Interviewer: The target is protein-disulfide reductase from Planoprotostelium fungivorum.

Target sequence: MSETIKVPTLIEISTDDLQGKIIAVYFSAHWCGPCRQFTPLLIATYQKLKEEGKPFEVVFISNDKDQAGFKSYFSKMPWKAVDFADEERRDAIGDKLHLKGLPTLIVLNSEGKVLSKNGQPDVTKLKEKAFDVWSTTEPKEKGDCIVS

Starting minibinder sequence: NLIRAVLRDPRRLRRIYRRARRFLRRQKGEKSAAEIRAILKEFADIENIDDLTDEQLVVRYFEWNYGEDGFEYYDNNPGIDDDEFFDFIFRRR

Here is the predicted structure of the unmutated complex.
């Protein structure tokens, strides 16, 4: 395994990369046992949706303690991540979404409106079929926009 | 190797077990030792898990949920409330 692809900060994750996609924001950490349990399922789901041509993206927001933990964990993920060095942005997104535990998967439409705050149970129950549910969900009220 | 030192010291184990059990009950709901053993057997790489007592299992389960650093911080701060602990875990300072 040669290298990990690092995405820019979430602000610098180009709108081009996220345009027209359902975006799942994934709060996770390598030290977290339940996260290590869930991540393989999310990977399988992501890969299946990609094979089906579905417009879906995952953005990992790490709660790892240091760069080494982040790098090791992210190296197994096929999606994007907020720059680990940008602690301020990582904390701000978690605060805005009232992060209370790990793993947490928040699903947004392409405009940044919340489609589900329960993405982890959604994926656990429905796997790739969760996308069909998310894509037909009416966004809730004033969604918290975390992409910008 | 803090977790191994704690598991070998009956007095230290008993004290943290009582705290961890109550904490986990609040955060994760009631689980039997058998349920915890099954979870750890499937998802954690713990040697000799079948040899662990129920108290040792619960403490291992705490560390599996919150990491080595989380366990150490919790052990070192016996008066910590849940909000203070989660501030450490999520690094929101």

Designer: Every structure and binding outcome here is predicted, not measured.

Interviewer: Take G67E/F90W/R91Q. The binder's Phe90 rests against target residues Leu99 through Leu102, and its backbone hydrogen-bonds to Asn63. Gly67 and Arg91 only graze the target's Trp31 and Asp91, respectively. Briefly, what happens to binding?

Designer: Predicted binding falls sharply, with no reliable docking arrangement. Tryptophan may be too bulky for that loop, but any of the three mutations could be responsible. The starting design remains the running best.

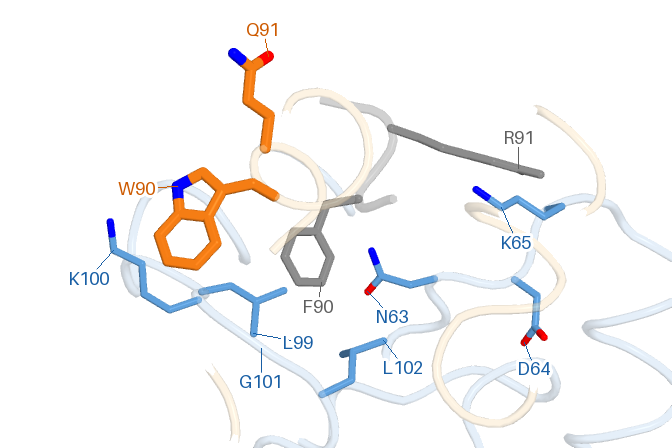
F90W/R91Q on the earlier pose, near target Asn63 and Leu99 through Leu102, with old side chains gray, new ones orange and target residues blue. Throughout, dashed lines are the polar contacts of just the one model drawn; the text goes by what most predictions agree on, which may be fewer bonds.

Interviewer: The binder's Lys28, in helix 2, makes no lasting target contact. Does K28R represent an improvement?

Designer: Yes, a predicted improvement, and it becomes the running best. Arg28 hydrogen-bonds to the backbone of target Leu102, although Phe90 loses its bond to target Asn63. Arginine's longer reach and multiple hydrogen-bond donors probably let it engage a backbone that lysine misses.

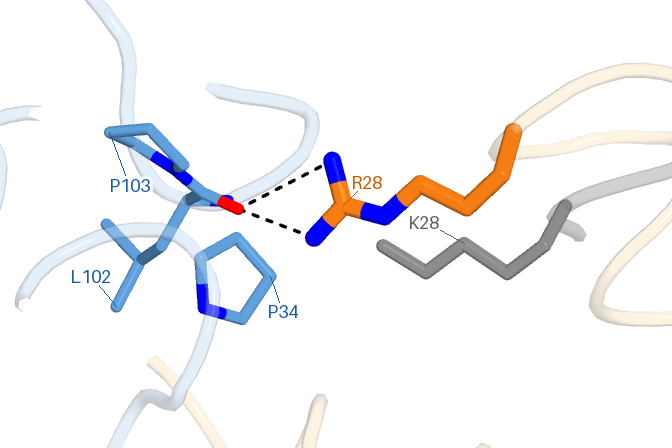
K28R beside target Pro34, Leu102 and Pro103.

Interviewer: Arg12, in the same binder helix, also lacks a steady contact. Any binding benefit from R12L?

Designer: None. It's a predicted liability, so we keep arginine. Leu12 doesn't engage the target either, and the contacts leave the decline unexplained.

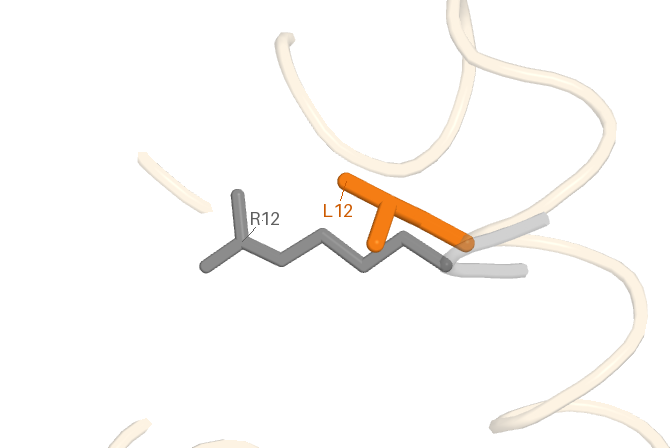
R12L, with no target residue close enough to draw.

Interviewer: Binder Phe43 lies against target Gln37, and Ile89 against Trp31. Binder Arg92 forms a salt bridge with Asp95 and a hydrogen bond to Leu99's backbone. If we introduced F43L/I89P/R92K, should we expect improvement?

Designer: No, expect a steep decline, and the variant is dropped. It finds no convincing placement. Proline could disrupt helix 6, which carries much of the interface, though its effect isn't separable from the others.

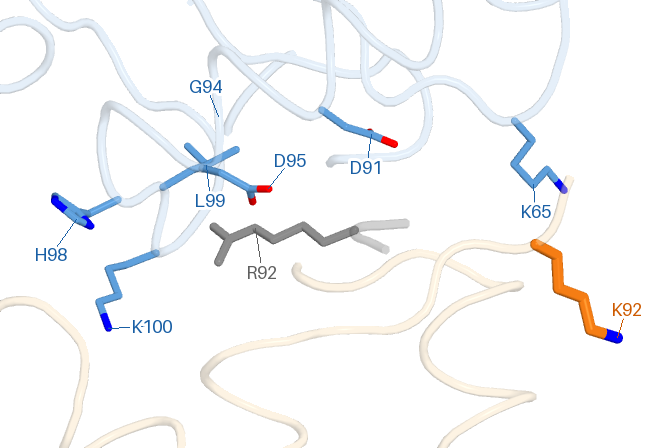
R92K on the earlier pose, near target Asp95 and Leu99.

Interviewer: Binder Phe43 meets target Gln37, Asn65 sits against Pro34, and Arg91 brushes Lys65, Glu87 and Asp91. Does F43Y/N65D/R91A leave binding unchanged?

Designer: No, predicted binding goes far down, and the complex is too uncertain to read. Aspartate may put a poorly solvated charge against the target's nonpolar proline, but that's only one candidate. We keep the running best.

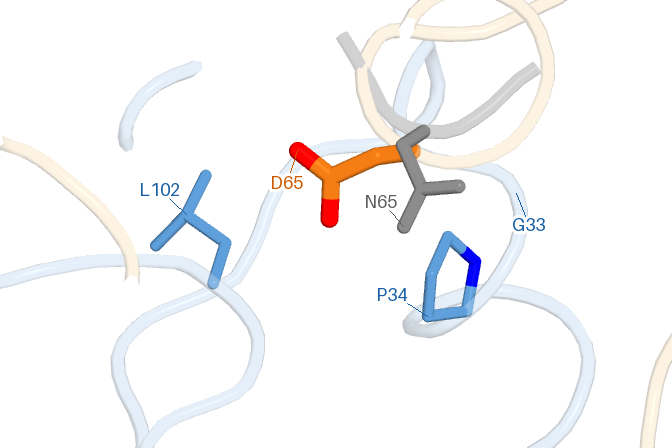
N65D near target Gly33, Pro34 and Leu102.

Interviewer: Binder Trp64 covers target Gly33 and Pro34, with a backbone-to-backbone hydrogen bond to Gly33. Phe43 contacts Gln37, and Gly67 skims Trp31. What does F43H/W64Y/G67L do to binding?

Designer: It severely impairs it in the prediction, leaving no dependable pose, so none of it stays. Smaller rings might cover this surface less well, or the binder's loop might need glycine's flexibility.

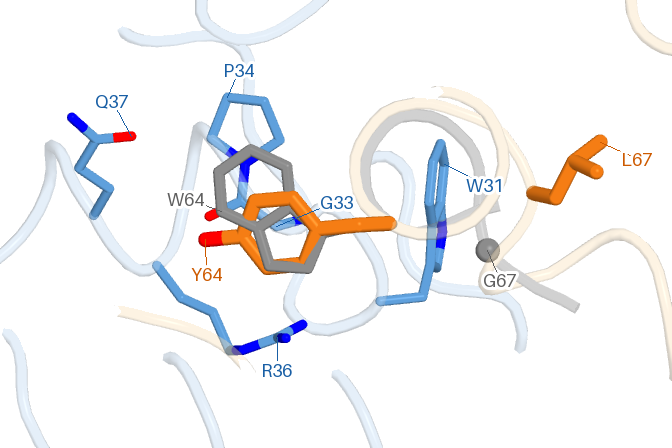
W64Y/G67L on the earlier pose, near target Trp31, Gly33, Pro34 and Gln37.

Interviewer: Binder Phe43 and Trp64 have those same contacts, while Phe90 nestles against target Asn63 and Leu99 through Leu102. Is F43L/W64M/F90Y an improvement?

Designer: No, a large predicted regression, which we discard. The binder has no clear position on the target. Losing two aromatic rings may cost packing, while tyrosine adds a hydroxyl that needs accommodating.

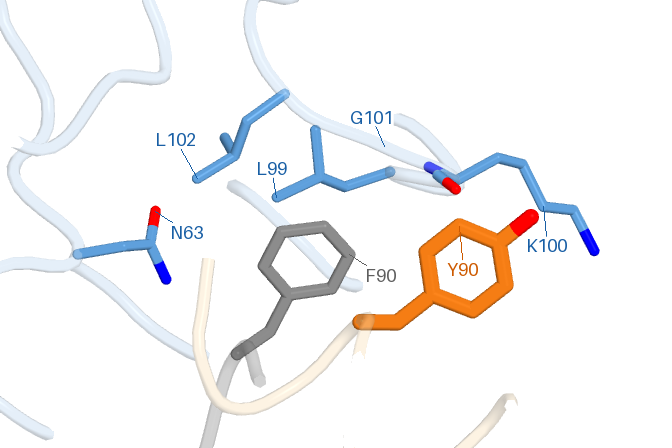
F90Y on the earlier pose, near target Asn63 and Leu99 through Leu102.

Interviewer: Binder Gln27 makes only glancing contact with target Lys100. Any benefit from Q27P?

Designer: None. It's a serious predicted liability, with no trustworthy complex, so glutamine stays. Proline lacks a backbone amide hydrogen and probably distorts helix 2, right beside Arg28.

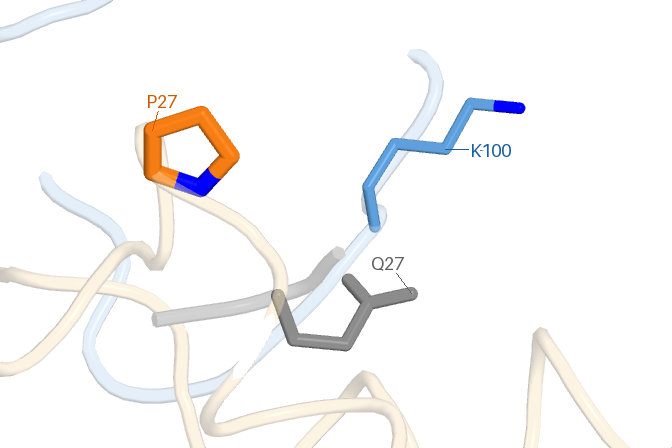
Q27P on the earlier pose, near target Lys100.

Interviewer: Binder Gln27 grazes target Lys100, Phe86 leans on it, and Asp69 forms a salt bridge with target Lys65. Should we expect improvement from Q27M/D69S/F86W?

Designer: No, expect a decline, so the running best holds. Met27 still only grazes, and Ser69 loses contact. Trp86 reaches target Leu99 and hydrogen-bonds to Lys100's backbone. Binder Phe90 regains its Asn63 bond and Arg91 pairs with Asp95, but Phe90 leaves Lys100 and Arg92 loses its Leu99 bond. The gains apparently don't offset the losses.

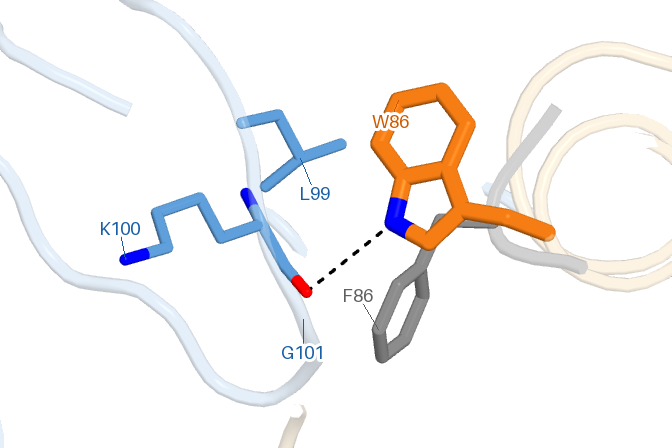
F86W beside target Leu99, Lys100 and Gly101.

Interviewer: Binder Gly67 skims target Trp31, Asp83 has no stable partner, and Phe90 sits against Asn63 and the Leu99 loop. Does G67H/D83L/F90M leave binding unchanged?

Designer: No, predicted binding drops heavily, without a credible pose, and we set it aside. Every Gly67 replacement so far fares badly, suggesting that this loop favors glycine, but each comes with other mutations.

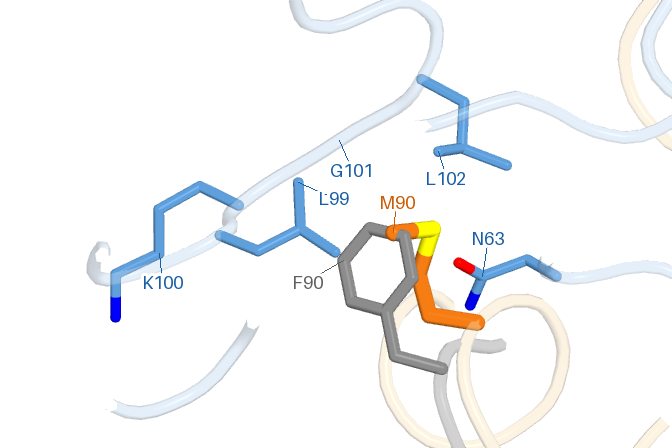
F90M near target Asn63 and Leu99 through Leu102.

Interviewer: Binder Asp69 pairs with target Lys65, Phe90 lies along Asn63 and the Leu99 loop, and Arg91 brushes Lys65, Glu87 and Asp91. Briefly, D69L/F90H/R91K and binding?

Designer: It improves predicted binding and becomes the running best. His90 retains much of the packing and hydrogen-bonds to target Asn63 and Lys100's backbone. Lys91 rests on Asp91 and forms a salt bridge with Asp95, while Leu69 touches target Lys65 without a charge pair. Binder Asp83 gains a salt bridge to Lys100, and Arg92 loses its Leu99 bond. The new polar contacts plausibly help, though no single mutation can take credit.

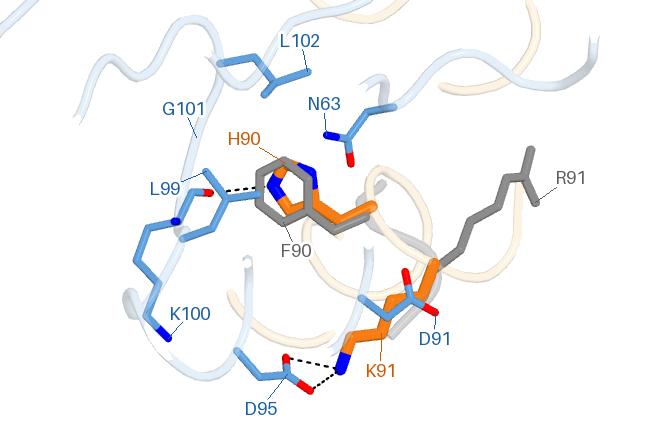
F90H/R91K near target Asn63, Asp91, Asp95 and Leu99 through Leu102.

Interviewer: Binder His90 and Lys91 hold those contacts, and Ile89 lies against target Trp31. Does I89S/H90I/K91R represent an improvement?

Designer: Yes, a predicted improvement, and all three carry forward. Ser89 hardly reaches Trp31, but binder Arg92 now settles against it. Ile90 contacts target Leu99 and bonds to Asn63 through its own backbone. Arg91 bridges both Asp91 and Asp95, and binder Arg93 rests on Glu87, although Asp83 loses its salt bridge. Better engagement of the target's acidic helix may outweigh the reduced loop contact.

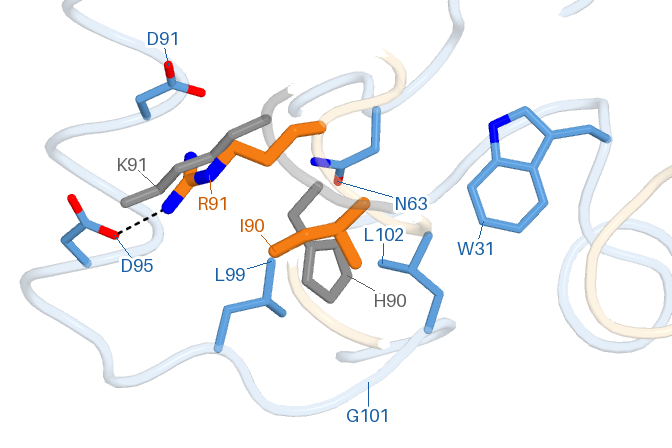
H90I/K91R near target Trp31, Asn63, Asp91, Asp95 and Leu99.

Interviewer: Binder Arg28 lies on target Pro34 and bonds to Leu102's backbone, Ser89 grazes Trp31, and Arg91 bridges the two aspartates. Any benefit from R28I/S89T/R91Q?

Designer: None. It's a major predicted liability, and we reject it. Ile28 and Gln91 both lose steady contact, Thr89 still only grazes, and Arg93 no longer packs against target Glu87. Removing both arginines likely explains it, since isoleucine's side chain can't hydrogen-bond and glutamine has no charge.

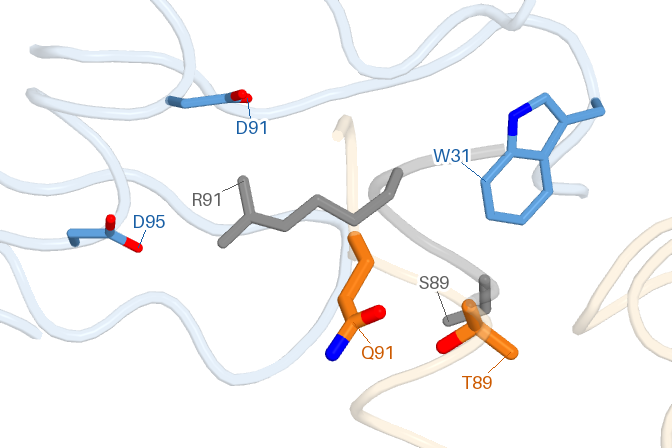
R91Q/S89T near target Trp31, Asp91 and Asp95.

Interviewer: Binder Phe86 contacts target Lys100, and Arg92 lies against Trp31 and Lys65. Arg93 forms salt bridges with Glu87 and Asp91, close to the target's like-charged Arg90. Should we expect improvement from F86E/R92F/R93E?

Designer: No, expect a large decline, with the docking unresolved. Glu93 would face two target carboxylates, so repulsion is a reasonable suspect among the three mutations. The running best stands.

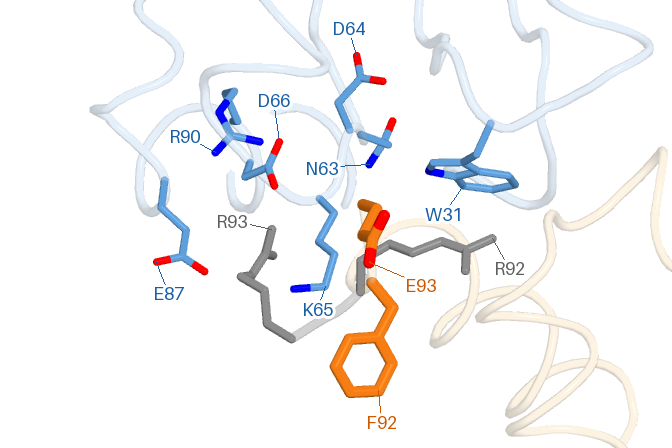
R93E/R92F on the earlier pose, near target Trp31, Lys65, Glu87 and Arg90.

Interviewer: Binder Leu69 touches target Lys65, Ile90 meets Leu99 and Asn63, and Arg91 pairs with Asp91 and Asp95. Does L69A/I90D/R91M leave binding unchanged?

Designer: No, predicted binding plunges and no secure pose emerges, so we pass. Aspartate would put charge against the target's leucine, and methionine can't replace the salt bridges. Both could contribute.

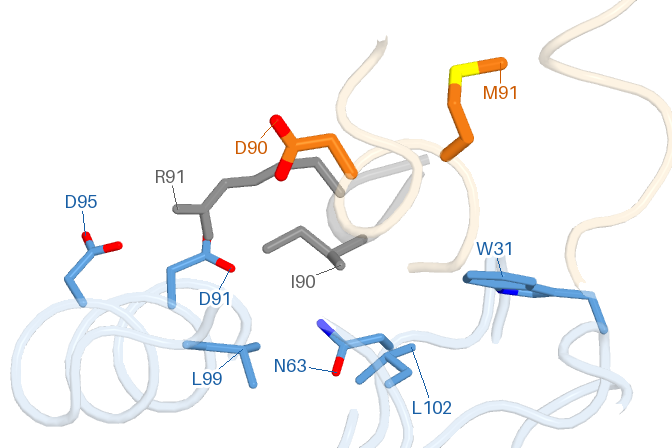
I90D/R91M on the earlier pose, near target Asn63, Asp91, Asp95 and Leu99.

Interviewer: Binder Phe43 rests on target Gln37, Phe86 on Lys100, and Arg93 on Glu87, with salt bridges to Glu87 and Asp91. What does F43Y/F86D/R93K do to binding?

Designer: It impairs predicted binding and isn't kept. Tyr43 preserves its contact, Asp86 scarcely reaches Lys100, and Lys93 retains both salt bridges but loses the packing. Thinner packing at 86 and 93 may be the cost.

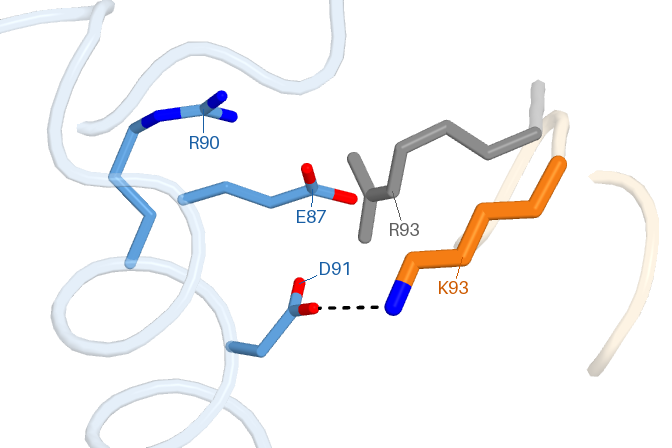
R93K near target Glu87, Arg90 and Asp91.

Interviewer: And F43Y alone, at the binder's contact with target Gln37? Is that an improvement?

Designer: No, predicted binding is neither clearly better nor worse, so phenylalanine stays. Tyr43 lies against Gln37 too, and its hydroxyl seems to add little. That points to the other two mutations for the previous step's decline.

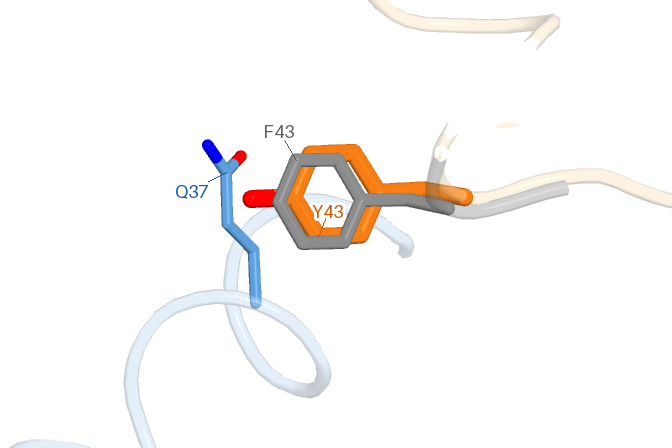
F43Y beside target Gln37.

Interviewer: Binder Leu69 touches target Lys65, Phe86 leans on Lys100, and Ile80, in a loop, has no regular contact. Any benefit from L69D/I80V/F86L?

Designer: Yes, a predicted benefit, giving a new running best. Asp69 restores the salt bridge with target Lys65, Val80 makes no steady contact, and Leu86 only brushes Lys100. The charge pair is a plausible reason, but it isn't isolated, and an earlier improvement comes with its removal. Leu86 also suggests that close packing on Lys100 is dispensable here.

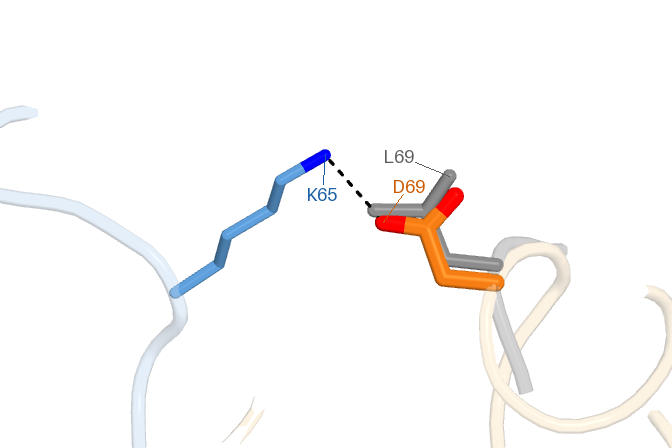
L69D beside target Lys65.

Interviewer: Which design comes out best overall?

Designer: That one, with a confidently modelled interface and far better predicted binding than the start. Its net mutations are K28R/I80V/F86L/I89S/F90I.

Final sequence: NLIRAVLRDPRRLRRIYRRARRFLRRQRGEKSAAEIRAILKEFADIENIDDLTDEQLVVRYFEWNYGEDGFEYYDNNPGVDDDEFLDFSIRRR

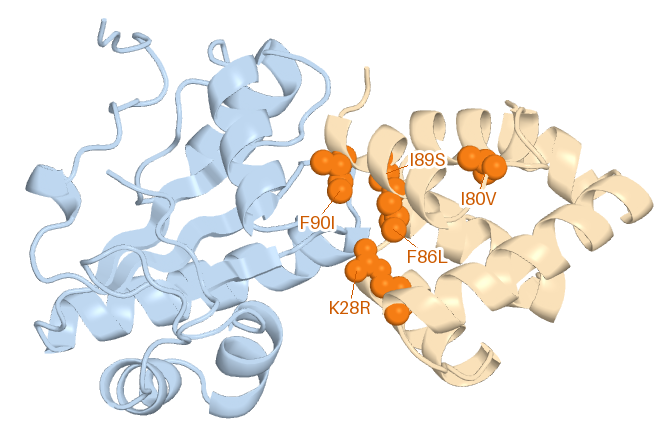
The final complex, with the target pale blue, the binder pale orange and side chains that differ from the start as orange spheres.

Interviewer: What does this target want from a binder?

Designer: The predictions favor arginine at binder position 28, reaching the backbone of target Leu102, the one gain traced to a single mutation. They also favor positive side chains at 91 and 93, facing the target's Glu87, Asp91 and Asp95. The best design uses arginine at both, with Arg92 against target Trp31 and Lys65.

Binder Trp64 and Asn65 cover the target's Gly33 and Pro34 patch, though neither is varied alone. Position 43 accepts phenylalanine or tyrosine against Gln37. Position 90 needs to fit against target Leu99 and Asn63, and both histidine and isoleucine appear in improved designs. At 69, aspartate complements target Lys65, although leucine is tolerated.

The predictions disfavor proline at binder position 27 and leucine at 12, even though those sites have little or no target contact. With less certainty, because the mutations come in groups, they argue against proline at 89, replacing Gly67 or Trp64, neutralizing 91, and placing acidic residues at 65, 86, 90 or 93.